Designing a Minibinder for the DNA-Binding Protein YwzG

The starting design is a helical minibinder of 94 residues that rests its second and fourth helices against the bacterial DNA-binding protein YwzG. All structures and binding effects described here come from computation, and none is an experimental measurement.

Target sequence: MGNERELLKGNTPTLILAVLEEMPMHGYAIAQAIEKRSGDILKFKYGTLYPALYSLESAGLIAGQWEHLESERPRKTYSITEAGQAELSKRTAAWSLFSMAVNNIIEGVKREQPA

Starting binder sequence: GIMTEKEFEEKFEEVLEKIAKLLRSKLPVAKIMEKQANLLDNFLSDAKKRMKLTNAHKRYLMRKIKKVLKENAKPKDYPHYKEFLFAMLDEEFQ

Modelled complex:
Amino acid sequence: MGNERELLKGNTPTLILAVLEEMPMHGYAIAQAIEKRSGDILKFKYGTLYPALYSLESAGLIAGQWEHLESERPRKTYSITEAGQAELSKRTAAWSLFSMAVNNIIEGVKREQPA
Amino acid sequence: GIMTEKEFEEKFEEVLEKIAKLLRSKLPVAKIMEKQANLLDNFLSDAKKRMKLTNAHKRYLMRKIKKVLKENAKPKDYPHYKEFLFAMLDEEFQ
């Protein structure tokens, strides 16, 4: 419960871009896709998701299209942009390098134990 | 204690005043949204503990939110704030 917030810290933009690379989605669908693809480990309220969506759109990394503007409840569909795809690739590469470095340190501790 | 309908409305007016102040500030929109979310979450968490919330309460909150946004948000930002806050209410009233 509180651990989701710690696991999501710093990674929310990457997760949003990753699910939108597959297909355009409404905000609720993005939250559901993140939860499903993480094996129900990463969950968050839409209230924390929306400011990240707004920031990504402002930076030109995703684009929003309003649907049902005539209704009481218009909805916005988000899609990843070319700049967003480049940013996702950069973030994914950085994460891979960071994950490797951390794992080397953790496994290095185990490797040095038998002295 | 139990929250009366009068107390519910009075406490939400305090929230709306804070939302209006945020909307007139120089803070970035995303930061304003984060602060609005905290205000709404705190209000709804307290109200849920102290009364039974109904769809009539949800409609009241939506109406008041539309008014404060219309009066205080820049026109270009209004649909973003409305979508955000209404989505939060949808989630909280599930």
């Amino acid at each position: 419960m509180g651990n989701e917030r710690e696991l999501l810290k710093g990674n929310t933009p990457t997760l949003i871009l990753a699910v939108l690379e597959e297909m355009p989605m409404h905000g609720y669908a993005i939250a559901q896709a993140i939860e499903k693809r993480s094996g129900d480990i990463l969950k968050f309220k839409y209230g924390t998701l929306y400011p990240a969506l707004y920031s990504l759109e402002s930076a030109g990394l995703i684009a929003g299209q309003w649907e049902h503007l005539e209704s009481e409840r218009p909805r916005k569909t988000y899609s990843i942009t070319e700049a967003g795809q480049a940013e996702l690739s950069k973030r994914t590469a950085a994460w891979s390098l960071f994950s490797m470095a951390v794992n080397n340190i953790i496994e290095g501790v185990k490797r040095e134990q038998p002295a | 204690g139990i929250m009366t309908e009068k107390e519910f409305e009075e406490k939400f007016e305090e929230v709306l005043e804070k939302i209006a102040k945020l909307l007139r500030s120089k803070l970035p929109v995303a930061k304003i949204m984060e602060k609005q979310a905290n205000l709404l979450d705190n209000f709804l968490s307290d109200a849920k503990k102290r009364m039974k919330l109904t769809n009539a309460h949800k409609r009241y909150l939506m109406r008041k939110i539309k008014k404060v946004l219309k009066e205080n948000a820049k026109p270009k930002d209004y649909p973003h704030y409305k979508e955000f806050l209404f989505a939060m209410l949808d989630e909280e009233f599930q």

On the binder's helix 2, Val29, Met33 and Glu34 cover a target helix bearing Tyr50, Pro51 and Tyr54, while Asp41 forms a salt bridge with target Lys45. Helix 4 runs from Pro79, beside target Trp66, to Glu91, beside target Tyr46, and its Asp90 pairs with Arg73 in a target loop.

What does arginine in place of Lys82, on the binder's helix 4, do in the first round? It is predicted to leave binding about the same. The lysine only grazes target Glu72, whereas arginine hydrogen-bonds to that residue's backbone. Such bonds compete with water, which may limit the gain. The starting design remains the parent, the best design so far and the basis for the next substitution.

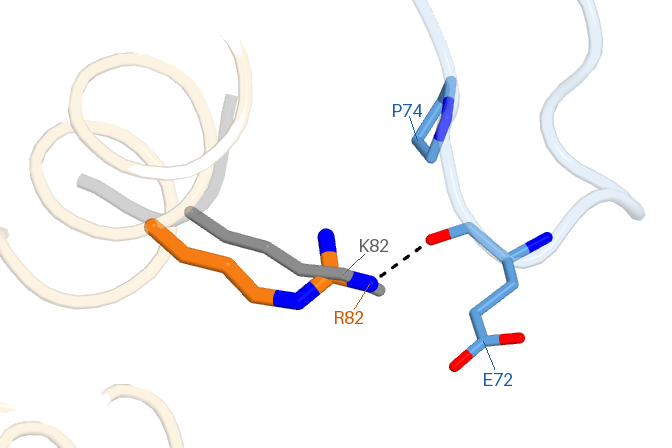
Arginine (orange) in place of binder Lys82 (gray), with target Glu72 and Pro74 in blue. Here and below, any dashes link polar atoms that lie close in one sampled model; the text counts only contacts that most of the models share.

What about aspartate in place of Met33, on the binder's helix 2? Affinity is expected to hold roughly steady. Methionine lies against target Tyr50, Pro51 and Tyr54, while the short, charged aspartate reaches only Pro51. New contacts may compensate, as binder Ala37, Pro79 and Glu83 meet target Gly47, Leu69 and Arg75, respectively. The parent keeps Met33.

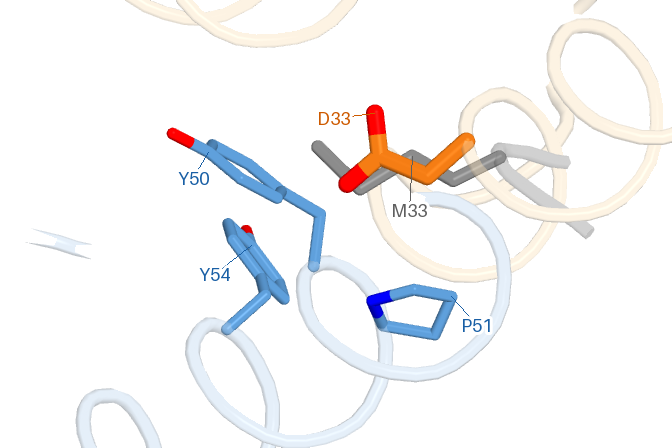
Aspartate in place of binder Met33, with target Tyr50, Pro51 and Tyr54.

How does the binder fare with tryptophan in place of Ala87 on helix 4? By the model, it is about as likely to bind as the parent. Alanine touches target Tyr46, and the much larger ring reaches Tyr28 as well. There seems to be room for bulk here but little reward for it, and Ala87 stays.

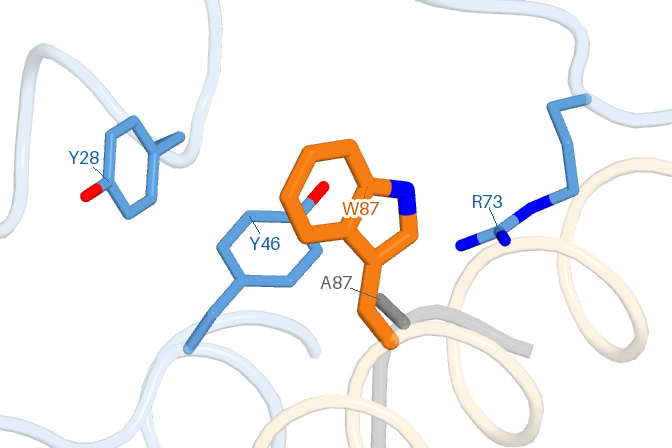
Tryptophan in place of binder Ala87, with target Tyr28, Tyr46 and Arg73.

What follows from methionine in place of Glu91, near the end of the binder's helix 4? This substitution is predicted to boost binding. Glutamate hydrogen-bonds to the backbone of target Tyr46, whereas methionine nestles against that residue. Binder Ala87 also gains contact with target Tyr50, and binder Met88 with target Tyr46. A flexible nonpolar side chain plausibly suits this aromatic patch better than a charge that must shed water to approach it. The design with Met91 becomes the parent.

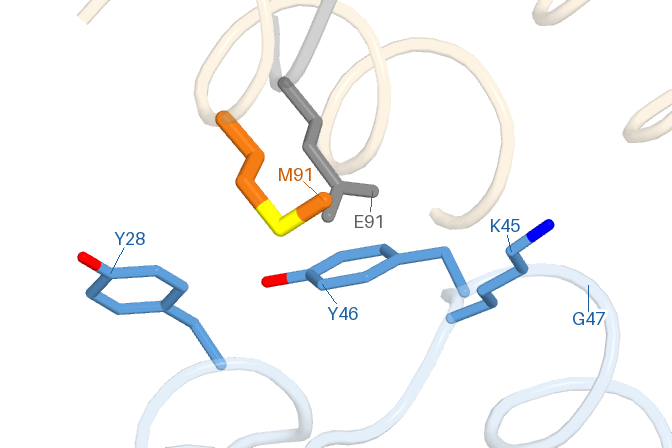
Methionine in place of binder Glu91, with target Tyr28, Lys45, Tyr46 and Gly47.

What happens with glutamate in place of Phe86, also on the binder's helix 4? It is expected to reduce affinity. In the parent, phenylalanine leans on target Arg73. Glutamate keeps that contact and adds a salt bridge, and binder Glu83 gains a hydrogen bond to target Tyr50. However, the binder's helix 3 loses both the contact of Met62 with target Arg73 and the salt bridge of Lys66 with target Glu72, while binder Pro79 leaves target Trp66. These losses appear to outweigh the new charge pair.

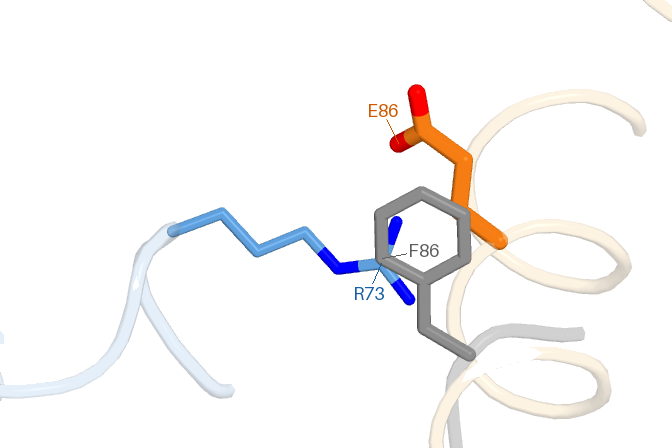
Glutamate in place of binder Phe86, with target Arg73.

And uncharged glutamine in place of Phe86? This binder, too, is less likely to bind than the parent, by the model. Glutamine finds no lasting contact to replace the ring's with target Arg73. Binder Asp90 settles against that arginine, but the same contacts of binder Met62, Lys66 and Pro79 disappear. Negative charge alone therefore seems an insufficient explanation for the previous round.

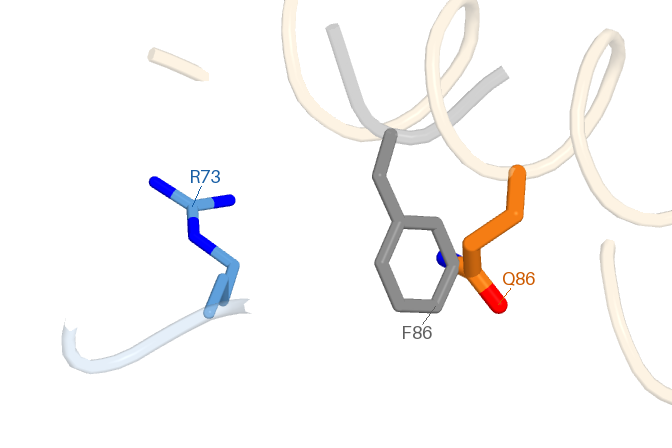
Glutamine in place of binder Phe86, with target Arg73.

Does a nonpolar choice, methionine in place of Phe86, behave differently? It is likewise predicted to diminish binding. Methionine has no stable hold on the target, and binder Met62, Ala87 and Met88 part from target Arg73, Tyr50 and Tyr46, respectively, despite new contacts from binder Glu83 and Asp90. All three replacements separate Met62 from the target's arginine, suggesting that the phenyl ring helps organize this corner of the interface. Phe86 is retained.

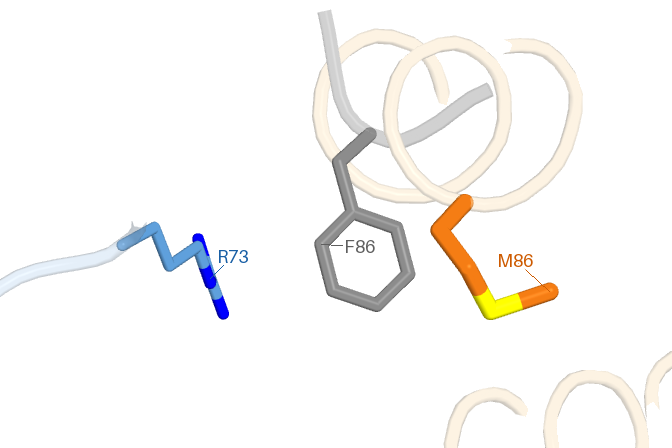
Methionine in place of binder Phe86, with target Arg73.

What is the effect of leucine in place of Val29, on the binder's helix 2? Predicted binding falls sharply. Valine sits against target Tyr54, but with leucine the model cannot place the binder reliably, so there are no trustworthy new contacts to interpret. The longer side chain may fit poorly where compact valine sits, though that is conjecture. The parent keeps Val29.

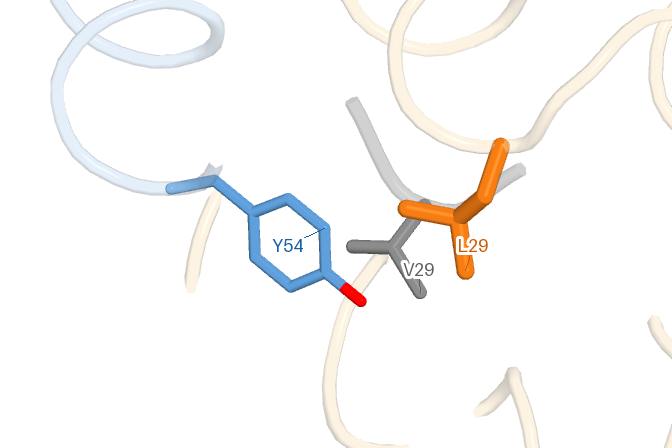
Leucine in place of binder Val29, with target Tyr54.

How does tyrosine in place of Asp90, on the binder's helix 4, turn out? The substitution is expected to reduce affinity. Aspartate's salt bridge with target Arg73 gives way to a tyrosine lying against that arginine and hydrogen-bonding to the backbone of target Glu72. Binder Met62 and Lys66 lose their hold on this loop, and binder Met33 loses target Tyr50. Both the missing charge and the added bulk could contribute, and Asp90 stays.

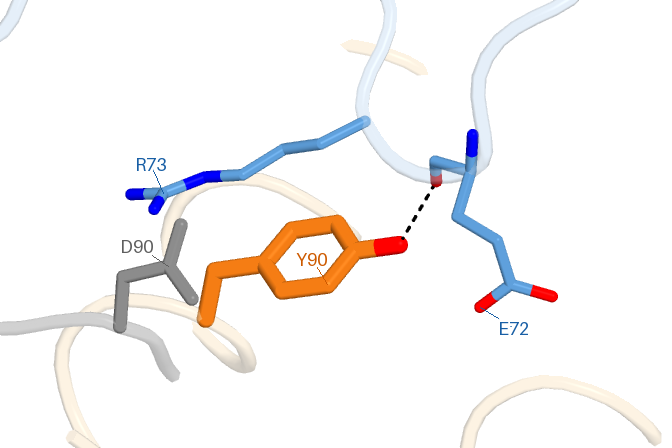
Tyrosine in place of binder Asp90, with target Glu72 and Arg73.

What about tyrosine in place of His80, early in the binder's helix 4? It is expected to enhance affinity. In the parent, histidine touches only target Tyr54. Tyrosine keeps that contact and extends to target Glu57, Trp66 and Lys76, hydrogen-bonding with the glutamate and the lysine. Its ring seems to fill the space between the target's helix and strands, and its hydroxyl can both donate and accept hydrogen bonds. Tyr80 joins Met91 in the new parent.

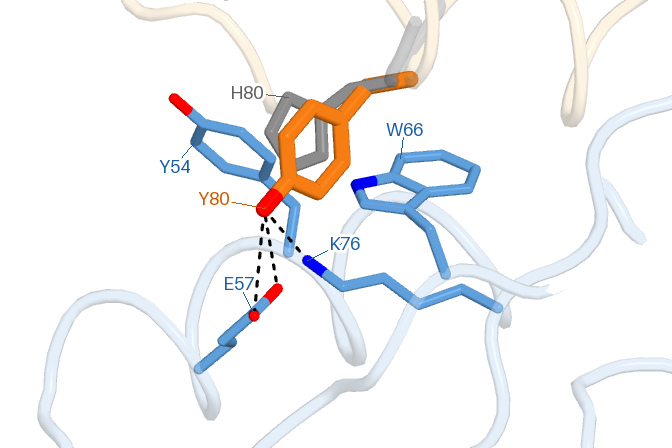
Tyrosine in place of binder His80, with target Tyr54, Glu57, Trp66 and Lys76.

One turn along the same helix, what does methionine in place of Phe84 do? The binder becomes more likely to bind, by the model. Phenylalanine contacts target Tyr46, Gly47 and Tyr50 in the parent, while methionine lies against Tyr50 and Pro51. A flexible chain may follow the surface of those rings more closely than a rigid phenyl group can, so fit may matter more than reach. Met84 is carried forward with Tyr80 and Met91.

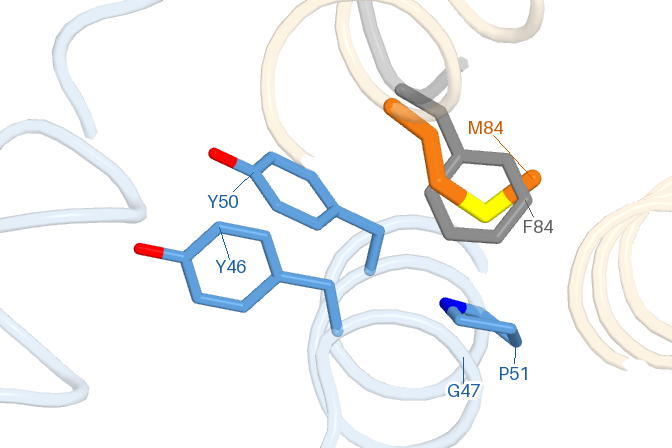
Methionine in place of binder Phe84, with target Tyr46, Gly47, Tyr50 and Pro51.

What comes of phenylalanine in place of Pro79, at the start of the binder's helix 4? It is predicted to diminish binding greatly. Proline touches target Trp66 and Leu69, while phenylalanine keeps only Trp66. Binder Tyr80 no longer rests against target Lys76, nor binder Met62 against target Arg73, although binder Glu83 and Phe86 gain contacts. Proline restricts the backbone and often suits a helix's first turn, so it may position its neighbours here. It stays in the parent.

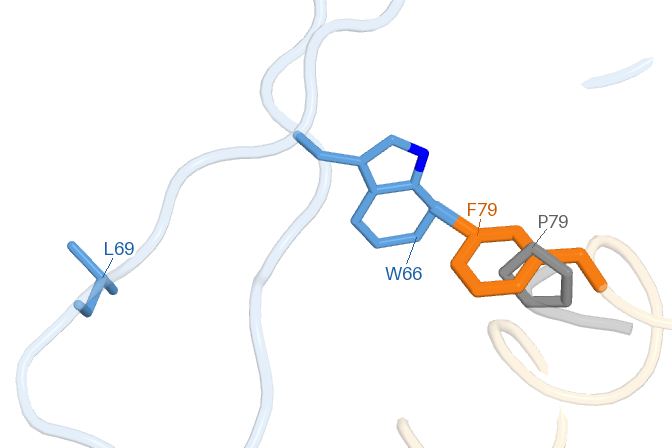
Phenylalanine in place of binder Pro79, with target Trp66 and Leu69.

Back on the binder's helix 2, how does tyrosine in place of Val29 fare? A large drop in affinity is expected. Like valine, tyrosine touches target Tyr54, but binder Met33 and Tyr80 both lose that residue, and Tyr80 also loses its hydrogen bond to target Glu57. A new contact between binder Met91 and target Gln32 apparently cannot compensate. Together with the leucine round, this suggests that larger side chains crowd the site, and Val29 remains.

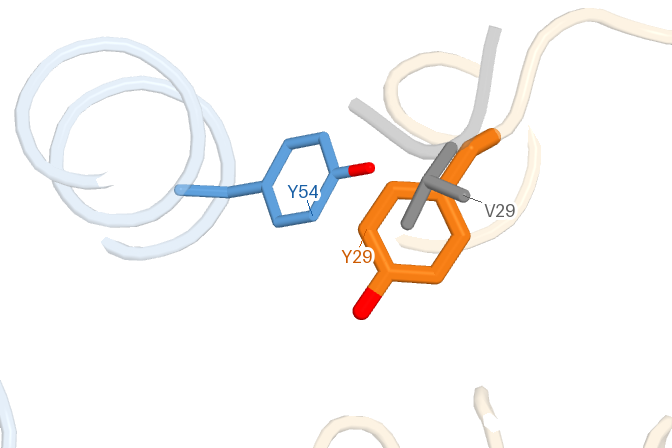
Tyrosine in place of binder Val29, with target Tyr54.

What if the binder carries tyrosine in place of Met84 on helix 4? By the model, it is far less likely to bind. Tyrosine keeps methionine's contact with target Tyr50 but not with Pro51, and binder Ala87 loses target Tyr50. Both aromatic residues seen at this position trail methionine, which supports the idea that the spot suits a slim, adaptable chain. Met84 is kept.

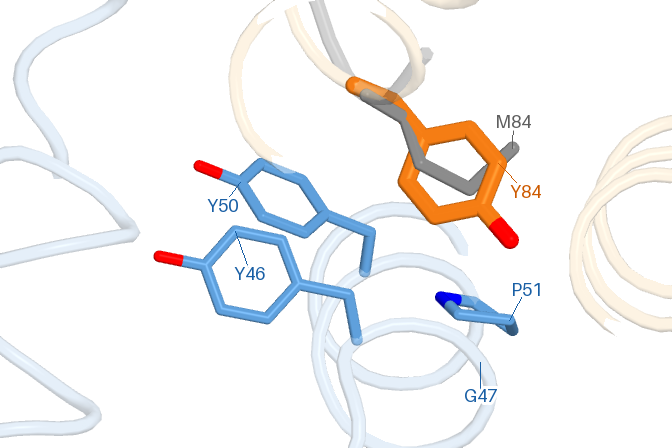
Tyrosine in place of binder Met84, with target Tyr46, Gly47, Tyr50 and Pro51.

What does tyrosine in place of Ala30 do on the binder's helix 2? Predicted binding is essentially unchanged. Either side chain touches target Pro51, and the only addition is a contact between binder Ala37 and target Gly47. The ring seems to be tolerated without finding a new partner, and the parent keeps alanine.

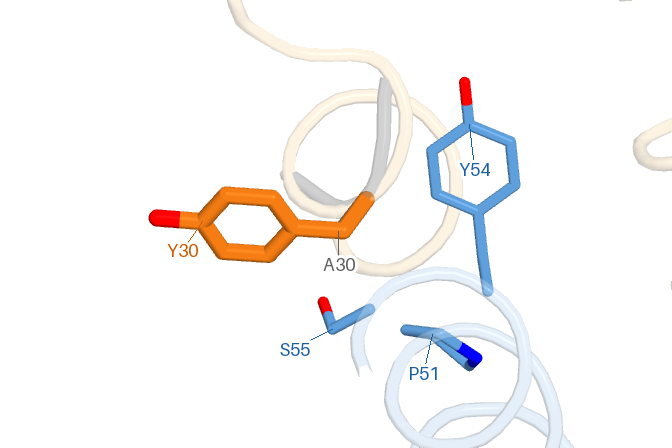
Tyrosine in place of binder Ala30, with target Pro51, Tyr54 and Ser55.

What happens when glycine in place of Met91 removes a side chain from the binder's helix 4? Affinity is expected to stay about level. Glycine makes no lasting target contact, so methionine's contact with target Tyr46 goes, as does that of binder Met88, while binder Ala37 gains target Gly47. The contacts do not readily explain this tolerance. Perhaps the earlier gain here owes more to removing glutamate than to adding methionine. The parent retains Met91.

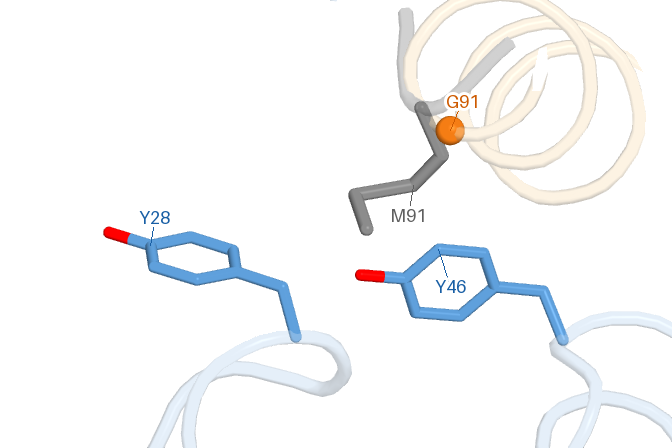
Glycine in place of binder Met91, with target Tyr28 and Tyr46.

How does arginine in place of Tyr80, on the binder's helix 4, compare? It is predicted to diminish binding. Arginine still lies against target Tyr54 and Trp66 and forms a salt bridge with Glu57, but it gives up tyrosine's hydrogen bond to target Lys76 and brings a positive charge near that lysine. Binder Ala37 and Lys82 gain contacts, apparently too little to compensate. A site with both charges seems better served by a neutral hydroxyl, and Tyr80 stays.

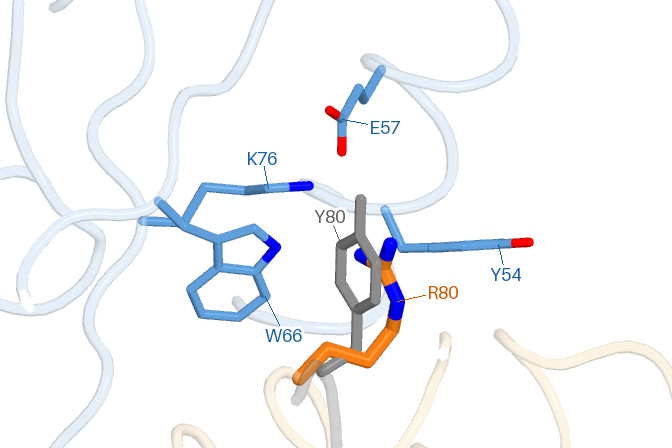
Arginine in place of binder Tyr80, with target Tyr54, Glu57, Trp66 and Lys76.

The best design overall has tyrosine in place of His80, methionine in place of Phe84 and methionine in place of Glu91. Together these substitutions are expected to enhance affinity greatly over the starting design, and the interface is modelled with confidence.

Final binder sequence: GIMTEKEFEEKFEEVLEKIAKLLRSKLPVAKIMEKQANLLDNFLSDAKKRMKLTNAHKRYLMRKIKKVLKENAKPKDYPYYKEMLFAMLDMEFQ

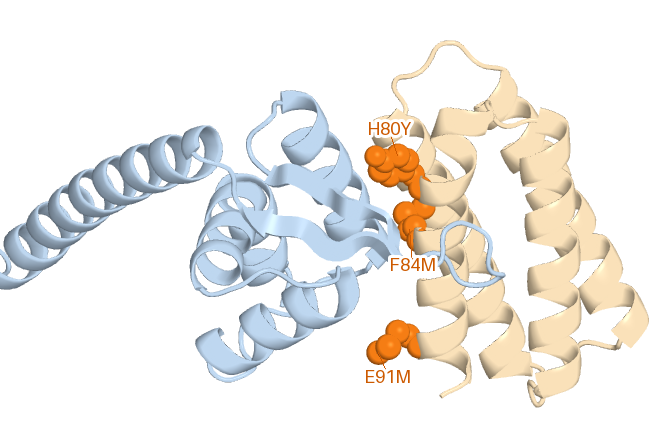
The final complex, with the target in pale blue, the binder in pale orange and the substituted side chains Tyr80, Met84 and Met91 as orange spheres.

What, then, does YwzG want from a binder? The predictions favor a close, largely nonpolar fit over target Tyr50, Pro51 and Tyr54, with compact valine at binder position 29 and flexible methionine at 84. They favor proline at binder position 79, against target Trp66 and Leu69, and tyrosine at 80, where it can hydrogen-bond to target Glu57 and Lys76. Near target Tyr46, binder position 91 does better with methionine or glycine than with glutamate. For the target loop bearing Glu72 and Arg73, they favor keeping binder Phe86 and Asp90, which appear to support the contacts made by helix 3.

The predictions argue against enlarging binder position 29, putting an aromatic ring at 79 or 84, or placing a positive charge beside target Lys76. Binder positions 30, 33, 82 and 87 tolerate the substitutions tried without clear benefit. Throughout, a new salt bridge or hydrogen bond is best judged alongside what happens to the contacts around it.